The target was a HEAT repeat domain-containing protein, known from a marine sediment metagenome; the chain shown may be one domain of a larger protein. HEAT repeats are built from pairs of helices that stack side by side.

Target sequence: MAENKDVEGLIGVLIHNKNKHIVKRAIFALGEIKDKKAVEPLIEVGLKSGLITIRSAAIRALGDIGSNEAVKPLTMLMNDEKEKLNVREEISEVLGKIASEEVVTSLIAALG

The binder was an antibody Fv, a heavy-chain variable domain paired with a light-chain one. Residues are numbered sequentially along each chain as shown.

Starting heavy and light chains: VH: EVQLQQSGAELVKAGASVKLSCPASGLTFNRYSYHWVKQRPEQGLEWIGRIHVADGDTKFDPKFQGKATITADTSSNTAYLQLSSLTSEDTAVYYCARSRGYIFDYWGQGTTLTVSS VL: DIQMTQSSSSFSVSLGDRVTITCKATEDIDDILAWYQQKPGSAPRLLISGASNLETGVPSRFSGSGSGKDYTLSITSLQTEDVATYYCQQDYTDTVTFGGGTKLEIK

Here is the predicted structure of the unmutated complex.
Amino acid sequence: MAENKDVEGLIGVLIHNKNKHIVKRAIFALGEIKDKKAVEPLIEVGLKSGLITIRSAAIRALGDIGSNEAVKPLTMLMNDEKEKLNVREEISEVLGKIASEEVVTSLIAALG
Amino acid sequence: EVQLQQSGAELVKAGASVKLSCPASGLTFNRYSYHWVKQRPEQGLEWIGRIHVADGDTKFDPKFQGKATITADTSSNTAYLQLSSLTSEDTAVYYCARSRGYIFDYWGQGTTLTVSS
Amino acid sequence: DIQMTQSSSSFSVSLGDRVTITCKATEDIDDILAWYQQKPGSAPRLLISGASNLETGVPSRFSGSGSGKDYTLSITSLQTEDVATYYCQQDYTDTVTFGGGTKLEIK
């Protein structure tokens, strides 16, 4: 489940599968693998899902991957007054996680 | 703005074939699925079929197998519907739509096809 | 294949009414159900996914409910812009079907 072909297969599940429980498991696995290939589909499909459980899973997976590409879409969703409060609170926590990891990465690069 | 800007109206003779286009702009095309939906005048929506762009896999409602072909071109980010052996029953508006799972989140404006005898 | 039945093809309605549109599936579809609004001359617009999840930009007077085989779209305090045809849709078996549509008409 952690190989490159497994990543593309999991992305396919996220985009095409109709079973919310299977989709949620795929999102969780994508967050565990941390392959940046999953960032765009997590944003376009996961964050835009009509199902709160899928949106929440996508937010967490994006936080686990830690890509700065997620910052703008997450910020837009956090500021959407029609989004559920608990989802917006999750986004705030995830944005903090991404910001903290960016600082650490920048310090490592500067010392290298 | 419309991200699925379908081709313009078509007038075609019975017995001929037609190919309708659905270029996607501002949308990620590869990896996604594109559907075609038929609507005859004053009638409901009929699903024709879909294509998974990444691997070219297609699926059709049985009523349209042999009538419809769906293709996609990743170089132009365009989905296509080809209809063969046209009859007056094929006169309709044809919509393309992108899906997320089971829902159609982006729809084209529709292409009106008129089949003349 | 799973068939979707909307029992009423049209309703005569007045502004301010509460309107309820029903949709019945031939099999349990596990809330894999969407509702669309279509105005004349326009493409359908997604309103509700997952049977009850209101999509972004859809007014709060719209709501969805139901489970299993039986689903409902409700509009409270009907507005002029809500006059349209409404379709339910499933894709549980990877073969999409729509309900026949329910048209709202002003008295």

The site combined helical residues with a neighboring loop. Acidic Glu8, Glu40 and Glu44 lay on the helices with greasy Ile11, Ile15 and Val45, while basic Lys18 and small Gly50 sat in loops. In the starting model, heavy-chain Arg31 formed a salt bridge with target Glu8, and heavy-chain Arg98 formed one with target Glu44. Light-chain Asp91 and Asp94 both paired with target Lys18. All structures and binding effects described here were computed, and none was measured.

## Heavy-chain S33L

This variant replaced Ser33, in CDR-H1, with leucine. One would expect it, compared with the starting design, to bind the target far more weakly, so serine stayed. Ser33 had made only slight contact with target His16. The leucine variant gave no reliable model of the complex, so there were no new contacts to compare. Leucine is larger than serine and cannot hydrogen-bond through its side chain, and either difference may have counted against it.

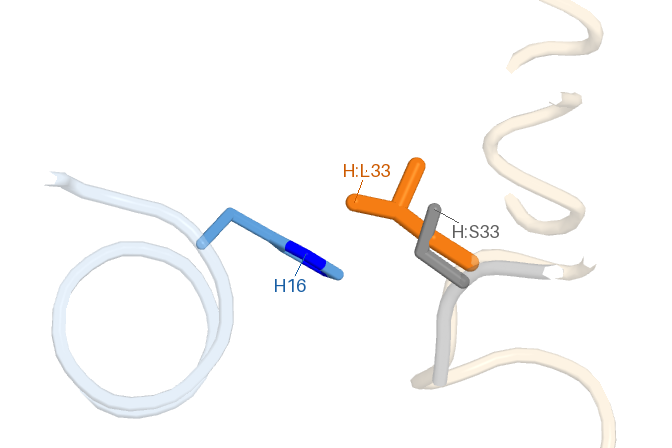
Heavy-chain S33L near target His16, with the old side chain in gray, the new one in orange and the target residue in blue. The close-ups each come from a single predicted structure, whose polar contacts are dashed; the discussion ignores those that don't recur across predictions.

## Heavy-chain Y32M

The next replacement, also in CDR-H1, put methionine in place of Tyr32. Applied to the incumbent, it was predicted to disfavor binding strongly, and it was not kept. Tyr32 had packed against target Ile15, Glu44 and Val45 while hydrogen-bonding to target Glu40. Again the variant yielded no trustworthy pose. Methionine can still make greasy contacts, but it lacks tyrosine's ring and hydroxyl; losing that combination probably hurt.

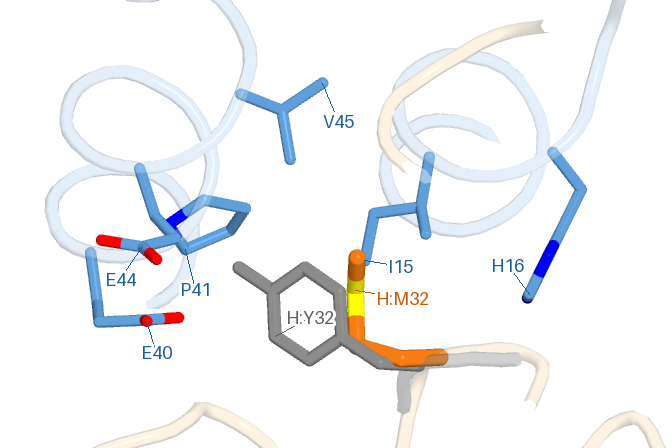
Heavy-chain Y32M laid onto the earlier design's pose, with target Ile15, His16, Glu40, Pro41, Glu44 and Val45.

## Heavy-chain S99D

Here Ser99, in CDR-H3, became aspartate. With S99D in place, predicted binding was enhanced, and the variant became the incumbent. Ser99 had no steady contact with the target, whereas Asp99 formed a salt bridge with target Lys18, a natural match of opposite charges that may explain the gain. Heavy-chain Tyr102 also came to rest against target Leu51. There were losses too: heavy-chain Arg100 no longer packed against target Val45, the backbone hydrogen bond between heavy-chain Gly101 and target Ile15 disappeared, and light-chain Asp94 gave up its salt bridge with Lys18.

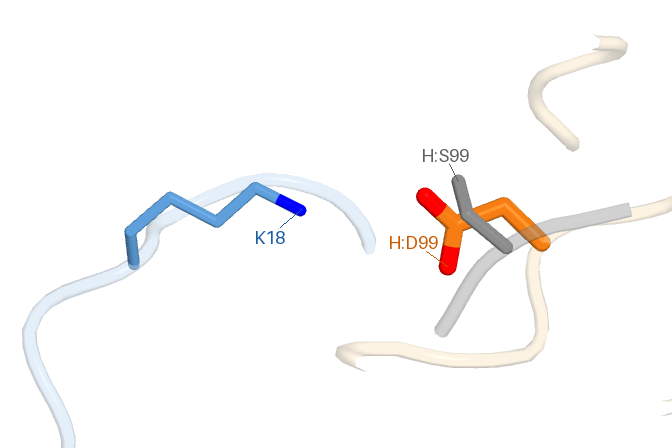
Heavy-chain S99D beside target Lys18.

## Light-chain D91G

This variant exchanged Asp91, in CDR-L3, for glycine. With D91G, the complex was predicted to be less stable, so aspartate was retained. Asp91 had held target Lys18 in a salt bridge; Gly91, with no side chain to carry a charge, only grazed it. Heavy-chain Asp99 lost its own salt bridge with Lys18, and heavy-chain Tyr102 lost its packing against Lys18 and Leu51. A new hydrogen bond from the backbone of heavy-chain Gly101 to Lys18 apparently did not make up for this.

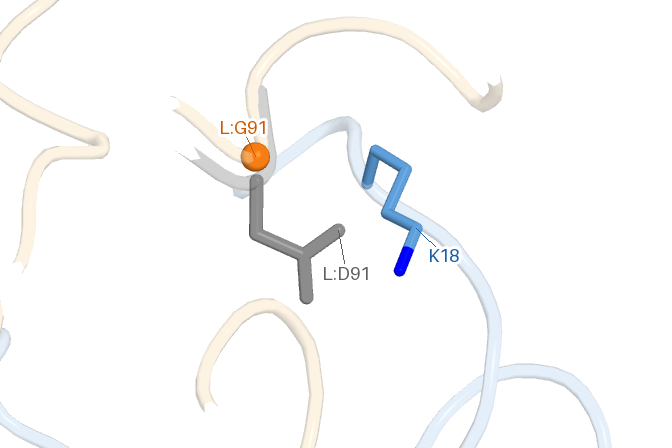
Light-chain D91G beside target Lys18.

## Heavy-chain Y102F

Tyr102, in CDR-H3, was replaced with phenylalanine, which differs only in lacking the hydroxyl. Predicted binding improved over the incumbent, and Phe102 was carried forward. Both side chains packed against target Lys18 and Leu51, so the listed contacts do not account for the gain. One possibility is that the hydroxyl, which made no recorded hydrogen bond to the target, was costly to bury.

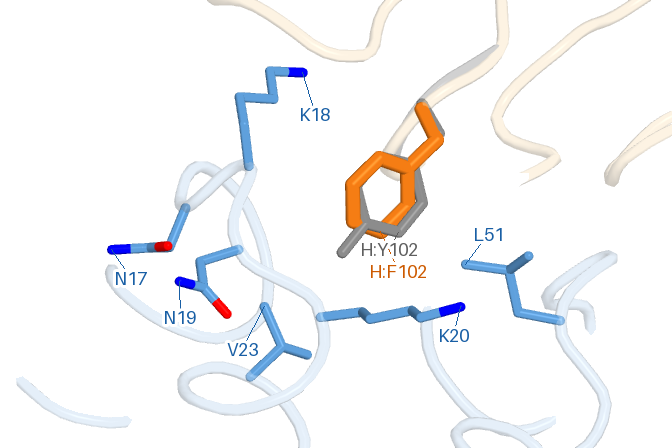
Heavy-chain Y102F among target Asn17, Lys18, Asn19, Lys20, Val23 and Leu51.

## Heavy-chain H52I with light-chain N53T and Y92K

Three replacements arrived together: H52I in CDR-H2, N53T in CDR-L2 and Y92K in CDR-L3. The verdict on the trio was improved predicted binding, and all three were kept. Ile52 packed against target His16, as His52 had. Thr53 kept Asn53's packing against target Gly50 and added a hydrogen bond to that residue's backbone. Lys92, like Tyr92, made only marginal contact with target Lys18. Meanwhile, hydrogen bonds from heavy-chain Tyr32 to target Glu40 and from heavy-chain Ser33 to target His16 were lost. The new threonine bond is a plausible contributor, but the three effects were never separated.

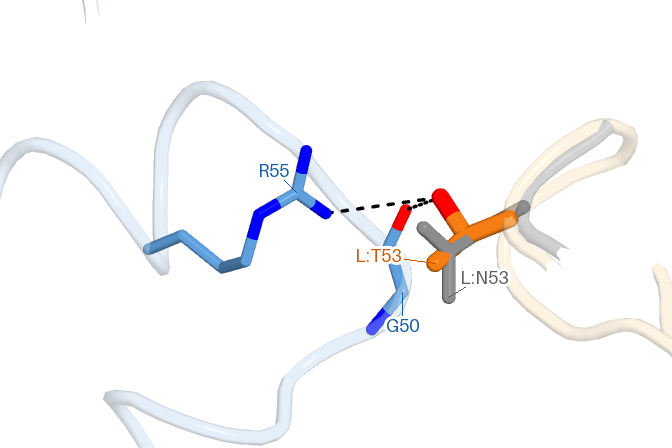
Light-chain N53T near target Gly50 and Arg55.

## Heavy-chain D105A

Asp105, in CDR-H3, was replaced with alanine. One would expect this variant, compared with the incumbent, to bind the target more tightly, and it took over as incumbent. Neither side chain had a steady contact with the target, so any benefit was indirect. Elsewhere, heavy-chain Arg31 gained a hydrogen bond to the backbone of target Lys37, while heavy-chain Tyr32 regained its hydrogen bond to Glu40 and its packing against Glu44. Why removing this acidic side chain should accompany those changes is not clear from the contacts.

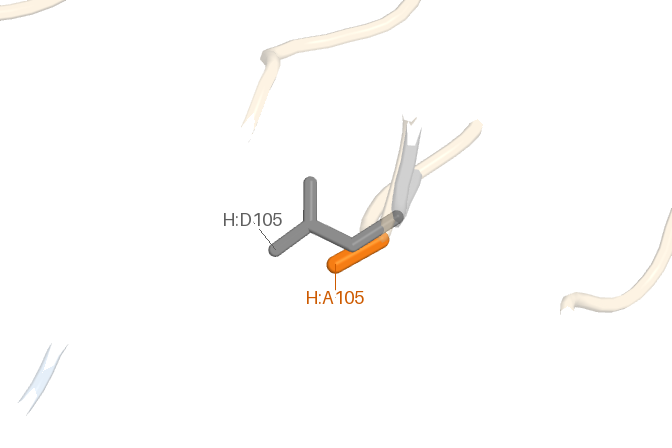
Heavy-chain D105A, with no target residue close enough to be drawn.

## Heavy-chain A54K

Lysine replaced Ala54 in CDR-H2. Applied to the incumbent, A54K was predicted to be about neutral for binding, and alanine stayed. Ala54 had no steady target contact, while Lys54 formed a salt bridge with target Glu8. Heavy-chain Arg31 already paired with that glutamate, so a second positive charge may have added little.

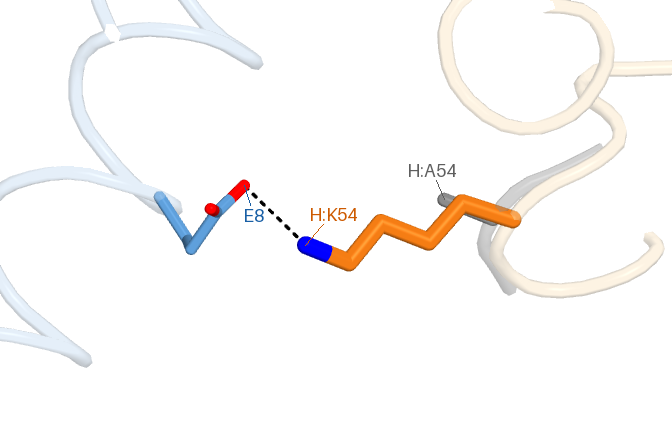
Heavy-chain A54K near target Glu8.

## Heavy-chain F104L

In this variant Phe104, in CDR-H3, became leucine. Predicted binding was preserved at about the same level, and phenylalanine stayed. Neither residue had a steady contact with the target. Both are hydrophobic, which fits the small effect of the exchange.

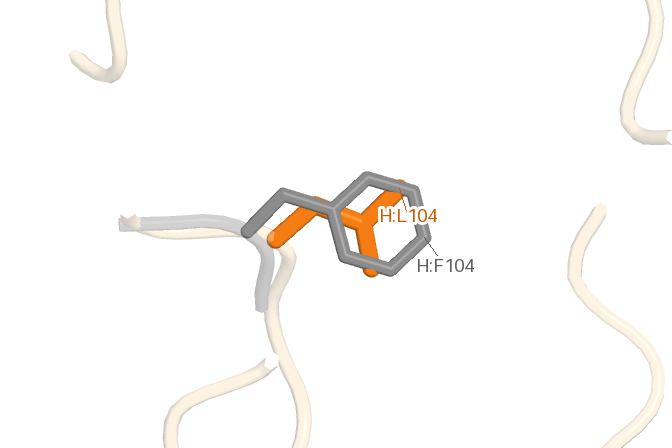
Heavy-chain F104L, with no target residue close enough to be drawn.

## Light-chain S52D

Ser52, in CDR-L2, was replaced with aspartate. With S52D, the complex was predicted to be about as stable as before, and serine was retained. Ser52 had no steady contact, and Asp52 only brushed target Gly50 and Lys84. Its charge was suited to Lys84, but no salt bridge formed, which may be why nothing was gained.

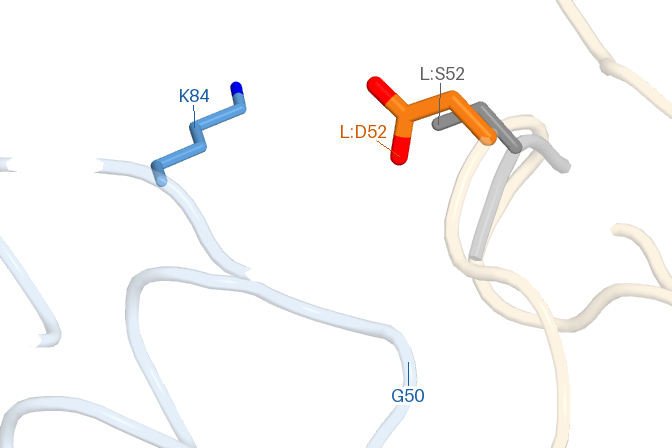
Light-chain S52D near target Gly50 and Lys84.

## Heavy-chain T28S

Thr28, in CDR-H1, gave way to serine. Predicted binding held roughly steady against the incumbent, and threonine stayed. Thr28 had touched target Glu40 only lightly, whereas Ser28 hydrogen-bonded to it. Both side chains are small and carry a hydroxyl, so a modest difference is unsurprising.

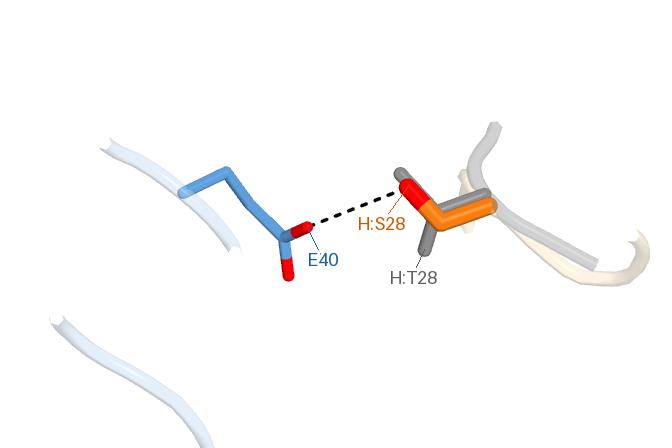
Heavy-chain T28S beside target Glu40.

## Light-chain D30G

Glycine replaced Asp30 in CDR-L1. The predicted verdict was steady, close to the incumbent, and aspartate was kept. Asp30 had formed a salt bridge with target Lys20; Gly30 instead made a hydrogen bond to Lys20 through its backbone. That substitute contact may have offset the lost charge pairing.

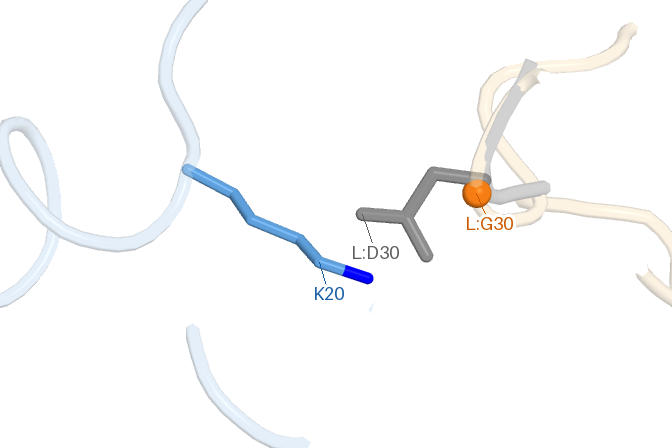
Light-chain D30G beside target Lys20.

## Heavy-chain F104L with light-chain S52D and T95V

This variant joined F104L and S52D to T95V, in CDR-L3. One would expect it to bind the target about as tightly as the incumbent, and none of the three was adopted. Leu104 and Val95 had no steady target contact, just like the residues they replaced, and Asp52 merely skimmed Gly50. With so little changed at the interface, a near-neutral result seems reasonable.

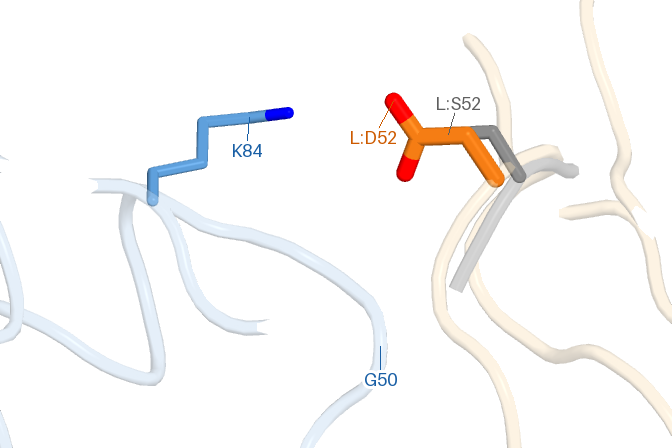
Light-chain S52D, from the triple variant, near target Gly50 and Lys84.

## Heavy-chain A54K and D55N with light-chain V96I

Two CDR-H2 replacements, A54K and D55N, were combined with V96I in CDR-L3. Together they were predicted to be about neutral for binding, and the incumbent stood. Lys54 again paired with target Glu8, while positions 55 and 96 lacked steady target contacts before and after. Light-chain Thr53 lost a hydrogen bond to target Arg55, which may have offset some of any benefit from Lys54.

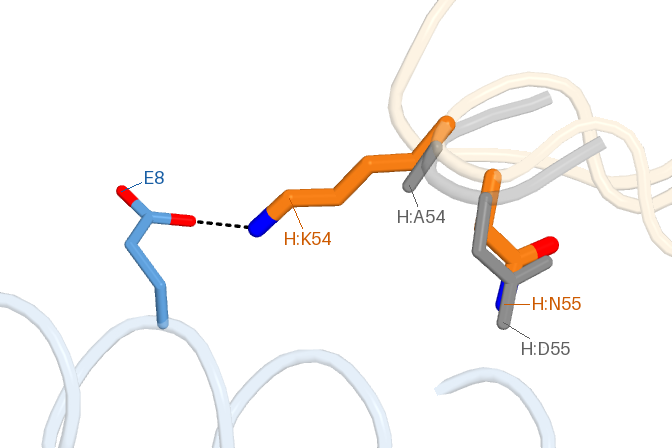
Heavy-chain A54K and D55N near target Glu8.

## Heavy-chain F102D

Phe102, itself an earlier replacement, was changed to aspartate. Predicted binding was preserved at about the incumbent's level, and phenylalanine stayed. Phe102 had packed against target Lys18 and Leu51; Asp102 kept only a faint contact with Lys18. Its negative charge suits a lysine and may have partly compensated for the lost packing.

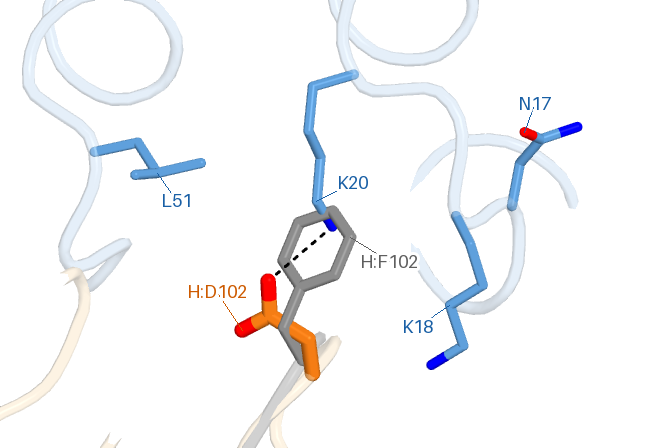
Heavy-chain F102D among target Asn17, Lys18, Lys20 and Leu51.

## Heavy-chain R98N

Asparagine replaced Arg98 in CDR-H3. With R98N, the complex was predicted to be less stable, and arginine was kept. Arg98 had formed a salt bridge with target Glu44; the uncharged Asn98 had no steady contact. Heavy-chain Tyr32 and Tyr106 also stopped packing against Glu44, and the backbone hydrogen bond from heavy-chain Gly101 to Lys18 vanished. Heavy-chain Leu27 gained packing against Glu44 and Thr28 a hydrogen bond to Glu40, evidently too little to compensate.

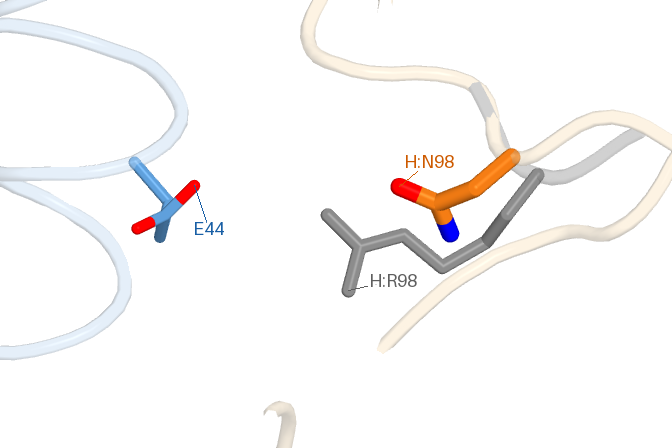
Heavy-chain R98N beside target Glu44.

## The final design

The best design was the D105A variant, carrying heavy-chain H52I, S99D, Y102F and D105A with light-chain N53T and Y92K. It was predicted to bind far better than the starting design.

Final heavy and light chains: VH: EVQLQQSGAELVKAGASVKLSCPASGLTFNRYSYHWVKQRPEQGLEWIGRIIVADGDTKFDPKFQGKATITADTSSNTAYLQLSSLTSEDTAVYYCARDRGFIFAYWGQGTTLTVSS VL: DIQMTQSSSSFSVSLGDRVTITCKATEDIDDILAWYQQKPGSAPRLLISGASTLETGVPSRFSGSGSGKDYTLSITSLQTEDVATYYCQQDKTDTVTFGGGTKLEIK

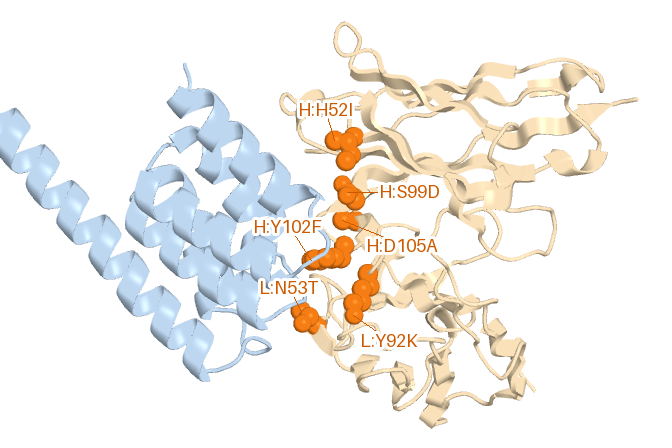
The whole final complex, with the target in pale blue, the binder in pale orange and the side chains that differ from the start as orange spheres.

## What this target wants from a binder

The predictions favored a binder that matched charge with charge. Against the acidic helices, heavy-chain Arg98 should stay basic to meet Glu44, and Arg31, never varied, paired with Glu8 and Glu40 in the final model. Against Lys18, light-chain Asp91 should stay acidic. Aspartate at heavy-chain 99 also helped, though its salt bridge with Lys18 was absent from the final contacts, so its lasting role is uncertain.

Heavy-chain Tyr32 appeared to need both its ring and its hydroxyl, and position 33 favored small, polar serine over leucine. At position 102, phenylalanine was preferred to tyrosine, yet aspartate did about as well as phenylalanine, so an aromatic ring was not essential. Isoleucine at heavy-chain 52 and threonine at light-chain 53 suited His16 and Gly50, but they were tested only together with Y92K.

The predictions advised against removing the charges at heavy-chain 98 or light-chain 91. They also cautioned against counting contacts as gains: the added salt bridge of A54K brought no clear benefit, while D105A helped without touching the target.